Designing a minibinder against the Serratia TraY domain-containing protein

Target sequence (possibly a single domain of the protein): MKNKKSKSEHEYPAIRITIDISSDTNRKLSLSAKRSGRAKRQEAGIRLSDHLDSFIDISTDAIQLSKLQLEPDAEYPAISITVDISPETNRKLSLSAKRWGRAKRQEAGIRLDHHLDIITDIATEGKRFLR

Starting binder sequence: EEEKIYIINVRIKVGDKVFEFRIPVPAKFLNFSKVAVAIMRDGSMGLFIISKDGKNVFYEPIKIKEKLSSEEKRELAKKLTKKMVKALKELQ

The two are predicted to dock like this:
């Protein structure tokens, strides 16, 4: 008989994920990263992991903001960021995306966006500074 | 000049169960950018409304007296999100 534990640990490896973020999300992320002294991609990874730890599920609905941003924001453009995520974060993200019928990168974007809206700053030791 | 409160009444059916919520929403959140309903690690549910400028967050715990399965909670969250957006738009 074979032990399947090693196969299950390979099912959700650590990965690098690309997340598309809006100009507004980029602004919040950039300022948060600056306040914390972290690189922007590190800040995003910490916030995504924290969101998946704290919130099992999220349902969102937003007013279409593209009509409200008629001009490019030269300081904080919409961008794609690459975030390293742990096996545990990948597992939670993948399962959450599946439950909601969303692409994994879309799920990550929704969760990062929400985290930045509600958690002004996050300490690396688990403390949060709510808005 | 002080913030008015709008009571939004929402009735939601999930399977055979009917839920009624009264959500006291301050006027500044009628001009919103996002509504989210999240299910916390402990299984509790919360409603978030983000102001249009992104500077303010309204939070309301959603109290459910009945025990709901994970699927029922997700359906309730989805329906509550949609109804809140509709109600807020109608009050704008």

Every structure and every effect on binding described here is a computed prediction, not a measurement.

Step 1. Q: In the starting binder, our first parent sequence, Lys34 forms salt bridges with target Asp113 and Asp117, and Phe48 rests against target His114 and Ile118. Is Lys34→Asn + Phe48→Tyr an upgrade for binding? A: No, it is a large predicted downgrade. The binder has no reliable placement on the target. Losing the salt bridges is a plausible cause, but the two substitutions cannot be judged separately.

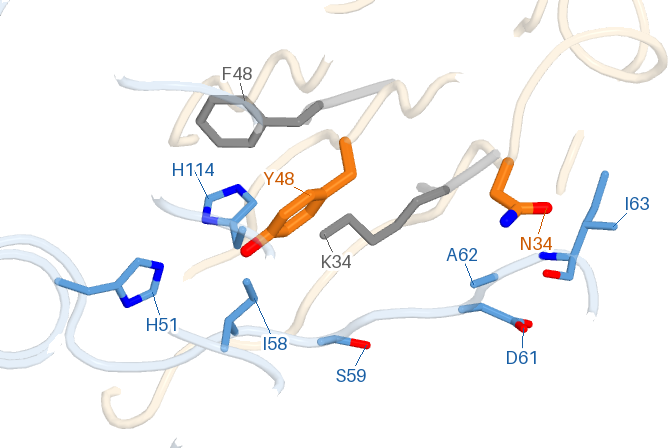
Lys34→Asn + Phe48→Tyr overlaid on the parent's pose, with old side chains in gray, new ones in orange and target residues, including Asp61, Ile63 and His114, in blue. Here and below, any dashes link polar atoms that lie close in one sampled model; the text goes by what most predictions agree on, which may be fewer bonds.

Step 2. Q: On binder strand 3, Ala38 touches target Phe55, while Ile39 lies against target Asp57 and pairs its backbone with Ile56 and Asp57. True or false: Ala38→Met + Ile39→Ala strengthens binding. A: False; predicted binding gets far weaker. No dependable complex emerges. Methionine may crowd the paired strands, or alanine may support the strand less well than branched isoleucine.

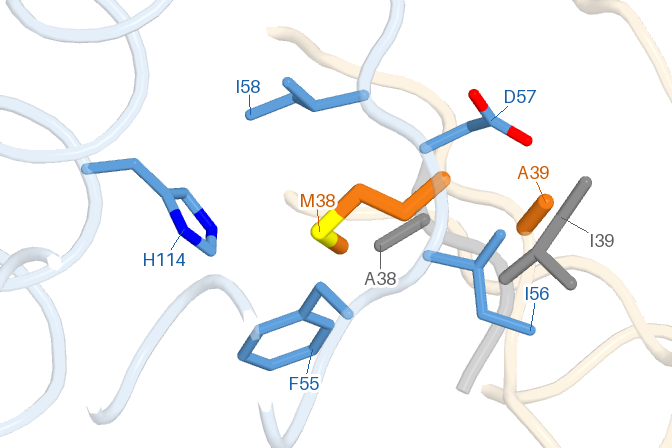
Ala38→Met + Ile39→Ala with target Phe55, Ile56, Asp57 and Ile58.

Step 3. Q: Binder Val35, on strand 3, pairs its backbone with target Asp61, and loop residue Lys55 has no steady partner. What's the likely effect of Val35→Ala + Lys55→Tyr? A: Likely no real change in predicted binding. Ala35 keeps the pairing and adds a backbone hydrogen bond to target Thr60, while Tyr55 grazes target Arg27. Position 35 probably tolerates the smaller side chain because it works through its backbone.

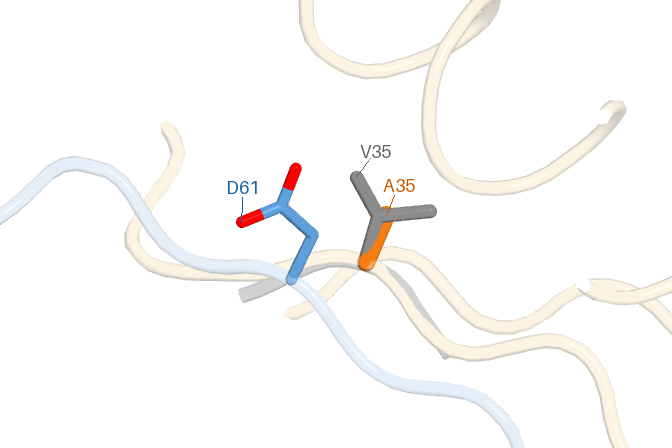
Val35→Ala beside target Asp61.

Step 4. Q: Binder Phe48, on strand 4, meets the target's helical residues His114 and Ile118. Is Phe48→Met an upgrade over the parent sequence? A: No, it is a predicted downgrade. Methionine reaches the same residues, so the partners alone do not explain the loss. A flexible chain may cover this patch less well than a flat, rigid ring.

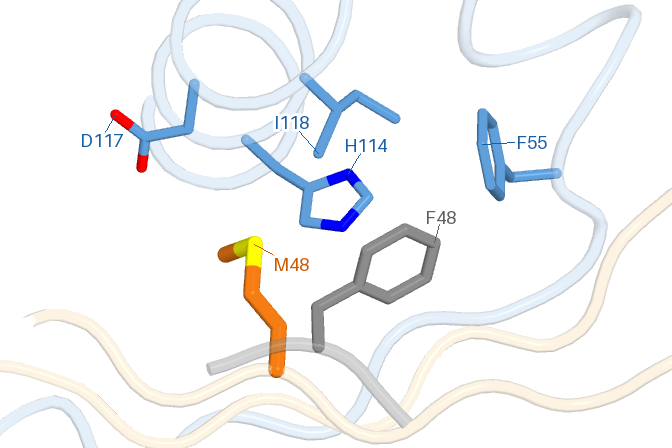
Phe48→Met with target Phe55, His114, Asp117 and Ile118.

Step 5. Q: Binder Ser33, on strand 3, pairs its backbone with target Ile63, and Ala77, on binder helix 1, brushes target Ser59. True or false: Ser33→Ala + Ala77→Arg strengthens binding. A: False; modelled binding drops sharply. The binder's position becomes uncertain. A long, charged arginine may not fit where alanine sat, although the loss of serine could also matter.

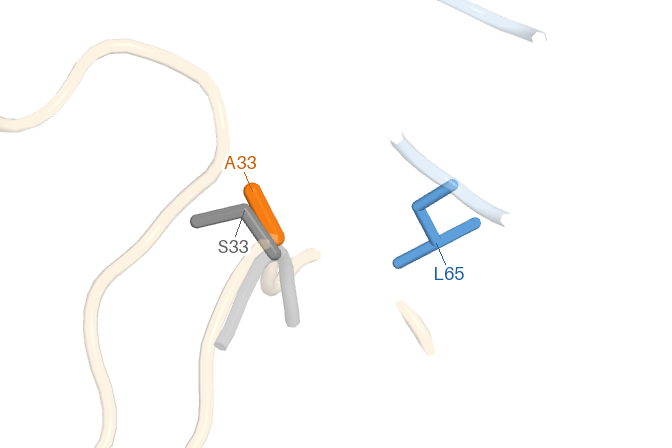
Ser33→Ala near target Leu65.

Step 6. Q: Binder Lys34 offers its positive charge to target Asp113 and Asp117. What's the likely effect of Lys34→Val alone? A: Likely a large loss in predicted binding. No convincing bound arrangement remains. Valine generally suits a strand but cannot form salt bridges, which suggests that lysine's charge and reach are what count. The same loss could account for step 1.

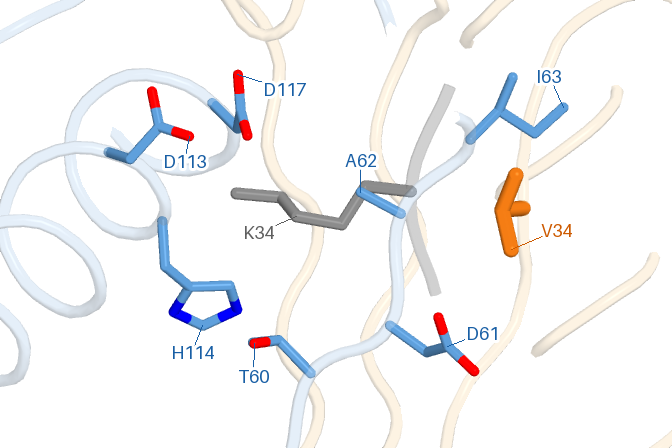
Lys34→Val overlaid on the parent's pose, near target Asp113, His114 and Asp117.

Step 7. Q: Binder Thr81, on helix 1, hydrogen-bonds to target Ser59 and lies across Ser59, Thr60 and Asp61; binder loop residue Ile62 makes no lasting contact. Is Ile62→Leu + Thr81→Val an upgrade? A: No, the prediction is a sideways move, and the parent sequence stays. Leu62 finds no partner, and Val81 covers the same target residues without the hydrogen bond. Valine resembles threonine in shape, so fit seems to matter more here than the hydroxyl.

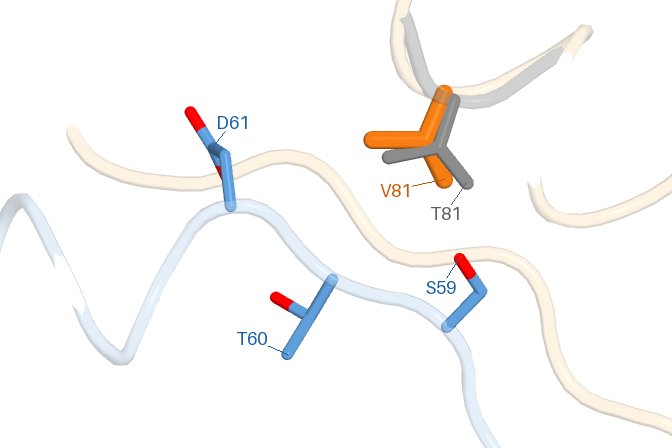
Thr81→Val against target Ser59, Thr60 and Asp61.

Step 8. Q: Binder Ile50, on strand 4, leans on target Asp117, and binder Ala77 only skims target Ser59. True or false: Ile50→Tyr + Ala77→Ile strengthens binding. A: False; binding is predicted to weaken. Tyr50 still meets Asp117, and Ile77 now presses against target Asp57, Ser59 and Trp100. The added contacts do not explain the loss, though extra bulk beside either aspartate could shield its charge from water at a cost.

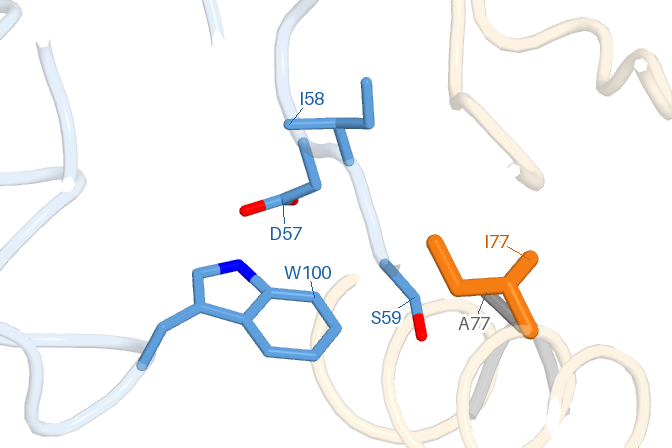
Ala77→Ile with target Asp57, Ile58, Ser59 and Trp100.

Step 9. Q: Binder Ile39 sits against target Asp57, while Lys78, on binder helix 1, lightly contacts target Ser59 and Trp100. What's the likely effect of Ile39→Arg + Lys78→Arg? A: Likely a loss in computed binding. Arg39 gains a salt bridge to Asp57, but the binder shifts, its Arg74 loses a bridge to that same aspartate, and Arg78 has no stable contact. The new charge pair may simply displace an existing one.

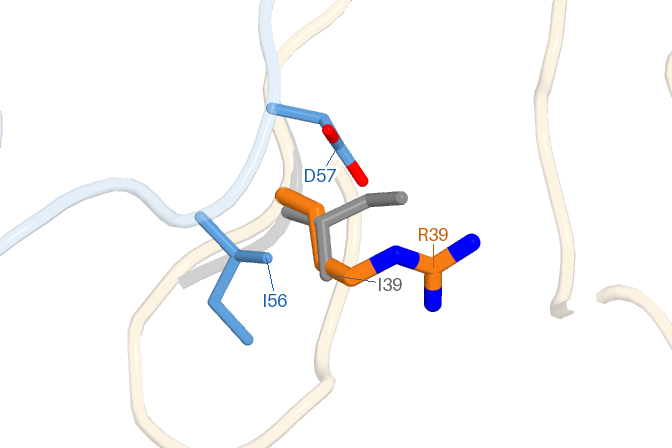
Ile39→Arg beside target Ile56 and Asp57.

Step 10. Q: Binder loop residue Phe32 rests on target Ile63, and binder Ala38 on target Phe55. Is Phe32→Gln + Ala38→Lys an upgrade? A: No, it is a steep predicted downgrade. The complex cannot be modelled with confidence. As in step 2, a long side chain at position 38 may lack room, though polar glutamine could also weaken the hydrophobic contact with Ile63.

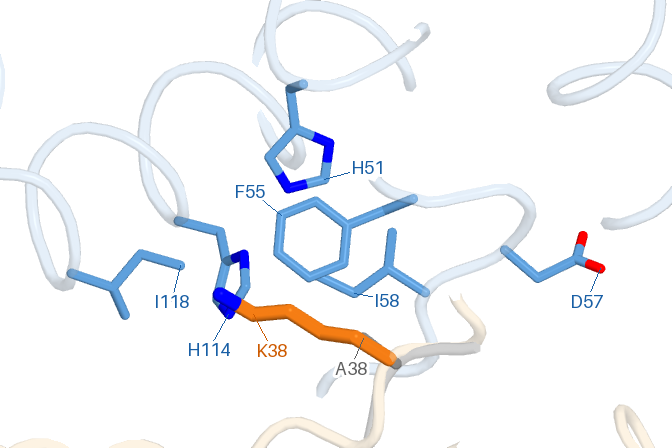
Ala38→Lys overlaid on the parent's pose, near target Phe55, Ile58 and His114.

Step 11. Q: Binder Met40, on strand 3, lies against target Phe55, and Lys83, on binder helix 1, has no regular target partner. True or false: Met40→Tyr + Lys83→Glu strengthens binding. A: False; predicted binding is essentially unchanged. Tyr40 takes over the contact with Phe55, and Glu83 remains uninvolved. A ring at position 40 appears to serve about as well as methionine.

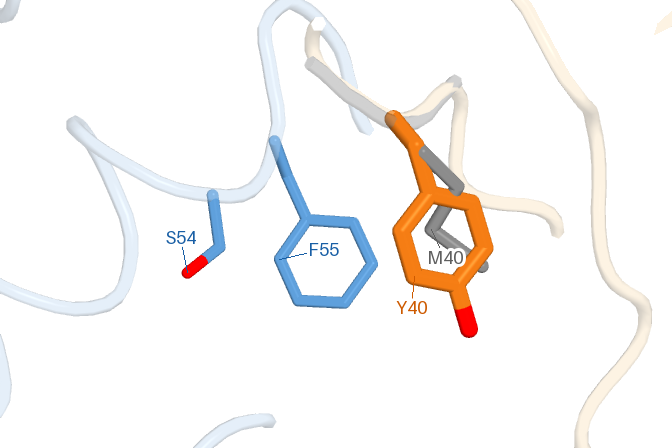
Met40→Tyr beside target Ser54 and Phe55.

Step 12. Q: Binder Phe48 covers target His114 and Ile118, and binder Thr81 spans target Ser59 to Asp61, hydrogen-bonding to the serine. What's the likely effect of Phe48→Trp + Thr81→Val? A: Likely a gain in predicted binding, and both substitutions enter the parent sequence. Trp48 keeps the old partners and also reaches target Phe55, while Val81 stays against the same stretch without the hydrogen bond. Thr81→Val was part of a neutral pair in step 7, so the broader ring is the likelier cause, although it is not tested alone.

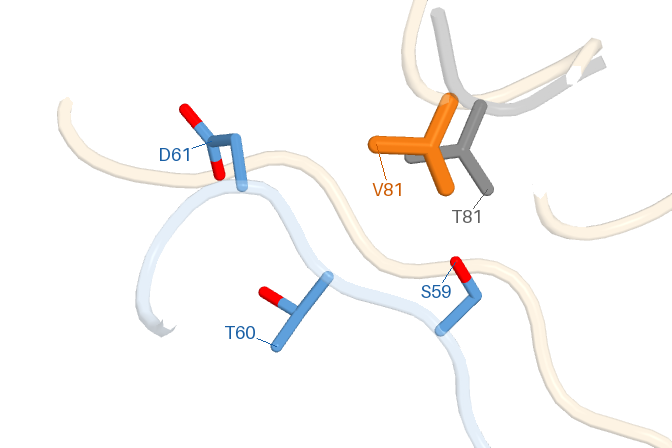
Thr81→Val with target Ser59, Thr60 and Asp61.

Step 13. Q: Binder Phe32 now just brushes target Asp61. Binder Arg74, on helix 1, forms a salt bridge with target Asp57 and lies against target Trp100 and the similarly charged Arg99. Is Phe32→Ile + Arg74→Phe an upgrade? A: No, it is a modelled downgrade. Ile32 meets target Ile63, and Phe74 keeps Arg99 and Trp100 but loses Asp57. Giving up the salt bridge may cost more than removing the repulsion saves, though position 32 could contribute.

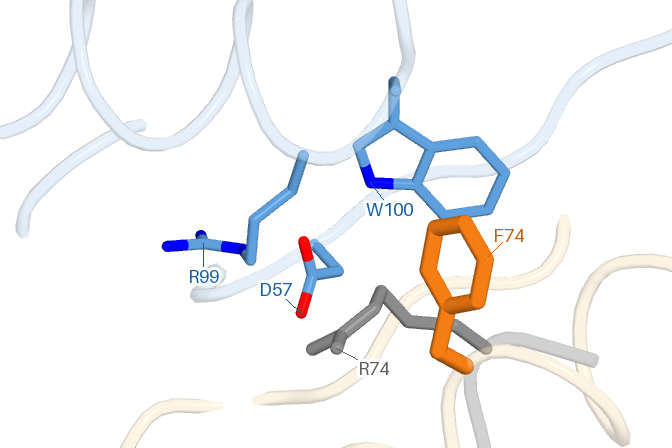
Arg74→Phe with target Asp57, Arg99 and Trp100.

Step 14. Q: Binder Ile39 now nestles against both target Ile56 and Asp57, as well as pairing with their backbone. True or false: Ile39→Phe strengthens binding. A: False; expected binding stays about the same, and isoleucine is kept. Phe39 loses the side-chain contacts, and binder Arg74 loses its salt bridge, but the backbone pairing survives. That pairing is probably this position's main contribution. The result also cautions against blaming step 13 on the salt bridge alone.

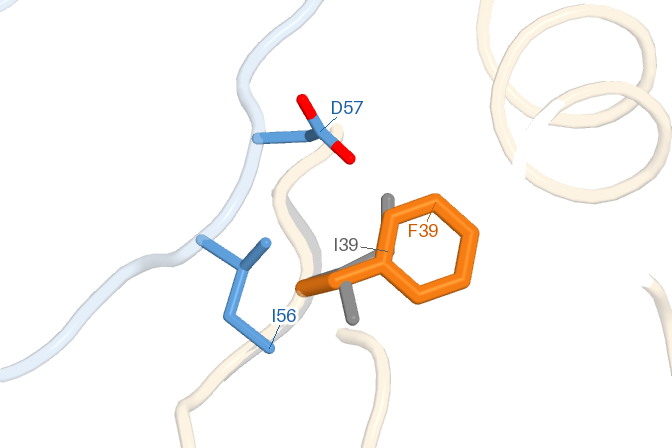
Ile39→Phe beside target Ile56 and Asp57.

Step 15. Q: The backbone of binder Val35 hydrogen-bonds to target Thr60 and Asp61, and binder Ala38 touches target Phe55 and Ile58. What's the likely effect of Val35→Asp + Ala38→Arg? A: Likely a severe loss in predicted binding. The binder finds no trustworthy placement. Aspartate is a poor strand former and may repel Asp61, while arginine brings bulk and charge to a hydrophobic spot. Either could disrupt the strand pairing.

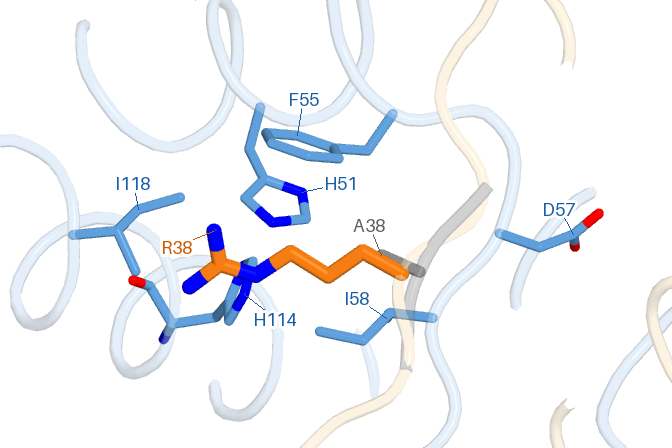
Ala38→Arg overlaid on the parent's pose, near target Phe55, Ile58 and His114.

Step 16. Q: Binder Met40 still rests on target Phe55. Is Met40→Arg an upgrade over the parent sequence? A: Yes, it is a predicted upgrade, and it is carried forward. Arg40 keeps the contact with Phe55, and neighboring binder Arg41 gains one with target Ile56. Since tyrosine brought no evident gain in step 11, positive charge may be what helps, perhaps through attraction to the face of the Phe55 ring. Arg40 shows no salt bridge.

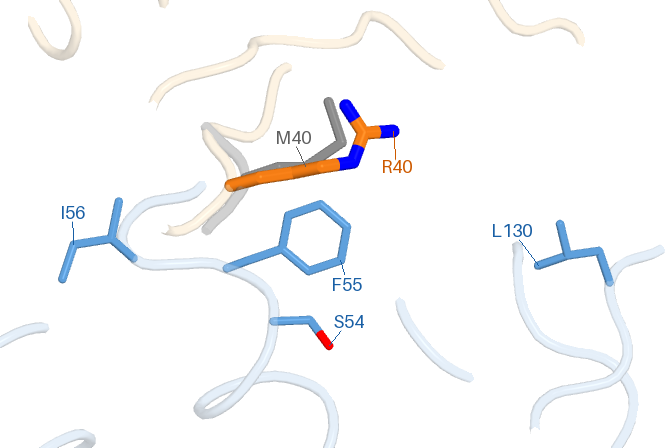
Met40→Arg with target Ser54, Phe55, Ile56 and Leu130.

Step 17. Q: Binder Lys34 bridges target Asp113 and Asp117 but also sits near the positive target Lys28; Val85, on binder helix 1, touches target Asp61. True or false: Lys34→Asn + Val85→Tyr strengthens binding. A: False; computed binding gets much weaker. Asn34 makes only glancing contact with target Thr60, Asp61 and Asp113, while Tyr85 reaches target Ile63 as well as Asp61. In light of step 6, the missing salt bridges are the likeliest cause.

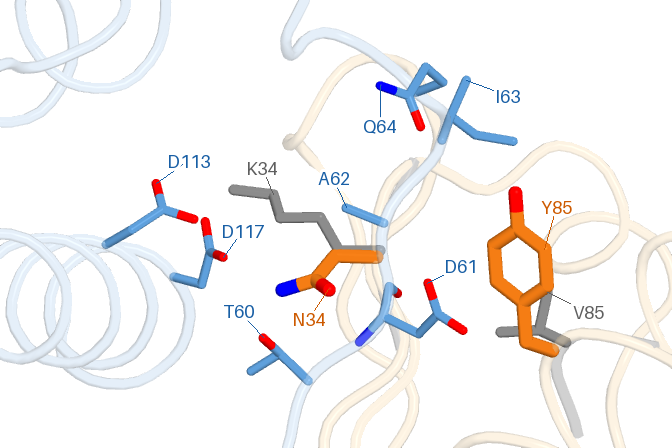
Lys34→Asn + Val85→Tyr with target Asp61, Ile63, Asp113 and Asp117.

Step 18. Q: Binder loop residue Ala27 has no consistent target contact, and binder Ala38 sits against target Phe55 and Ile58. What's the likely effect of Ala27→Glu + Ala38→Gly? A: Likely a gain in modelled binding, and both join the parent sequence. Glu27 has no partner, and Gly38 only skims target Phe55, Asp57 and Ile58. Further along, binder Phe32 and Ser33 regain their contacts with target Ile63, and binder Ala36 meets target Thr60. Removing the methyl group may let the strands settle together, which fits the losses in every pair that enlarged position 38. An effect of Glu27 cannot be excluded.

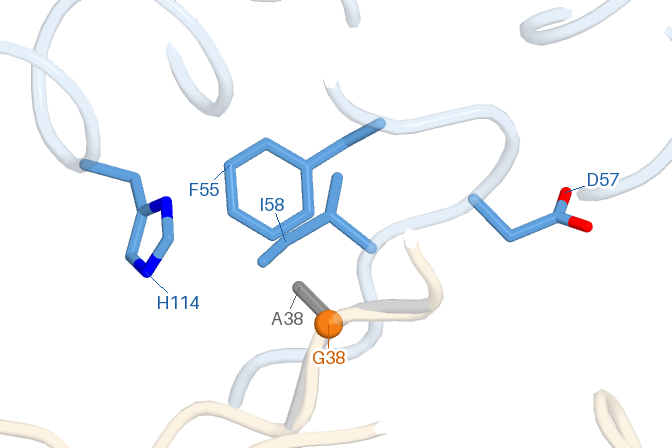
Ala38→Gly with target Phe55, Asp57, Ile58 and His114.

Step 19. Q: Binder Ile39 holds target Ile56 and Asp57 through backbone and side chain, while binder Lys55 has no fixed partner. Is Ile39→Phe + Lys55→Asp an upgrade? A: No, it is a large predicted downgrade. Phe39 keeps only the backbone pairing. Asp55 gains a salt bridge to target Arg27, but the contacts with target Ile63 and Thr60 gained in step 18 disappear. Ile39→Phe was neutral in step 14, so Asp55 may pull the binder out of position, or phenylalanine may be less acceptable next to Gly38.

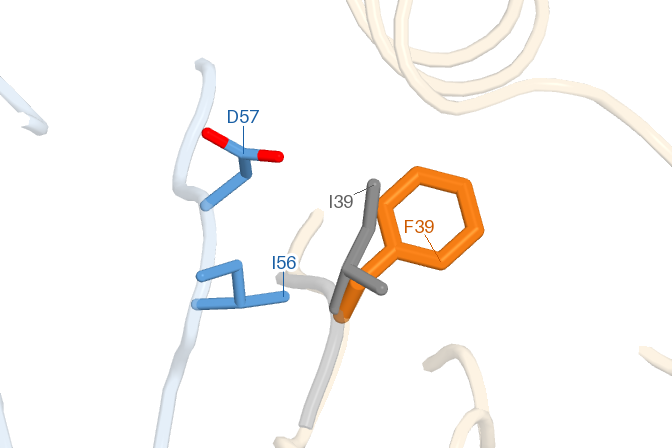
Ile39→Phe with target Ile56 and Asp57.

The best design overall comes from step 18 and carries Ala27→Glu + Ala38→Gly + Met40→Arg + Phe48→Trp + Thr81→Val. It is predicted to bind far better than the starting binder, and its interface is modelled with confidence.

Final binder sequence: EEEKIYIINVRIKVGDKVFEFRIPVPEKFLNFSKVAVGIRRDGSMGLWIISKDGKNVFYEPIKIKEKLSSEEKRELAKKLVKKMVKALKELQ

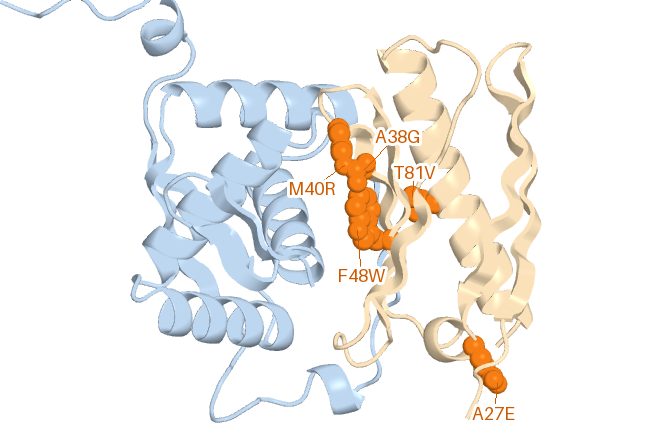
The whole final complex, with the target in pale blue, the binder in pale orange and side chains that differ from the start as orange spheres.

The predictions favor a binder whose strand 3 pairs along target Ile56 to Ile63, using the backbone of binder positions 33, 35, 37 and 39, with Arg41 extending the hydrogen bonds to target Leu52, Asp53 and Ser54. On that strand they favor lysine at 34 for target Asp113 and Asp117, arginine at 40 against target Phe55, and a very small residue at 38, glycine in the best design.

Around the strand, they favor a broad aromatic ring at binder position 48, where tryptophan spans target Phe55, His114 and Ile118. On the binder's helix, they support keeping Arg74 beside target Asp57 and Trp100, and a compact valine or threonine at 81 over target Ser59 to Asp61.

The predictions argue most directly against removing the binder's charge at 34 or its ring at 48. With less certainty, because these substitutions came in pairs, they also disfavor long side chains at 38, added bulk at 77, aspartate at 35 or 55, and arginine at 39. A new salt bridge is no guarantee of better predicted binding when existing contacts are lost along with it.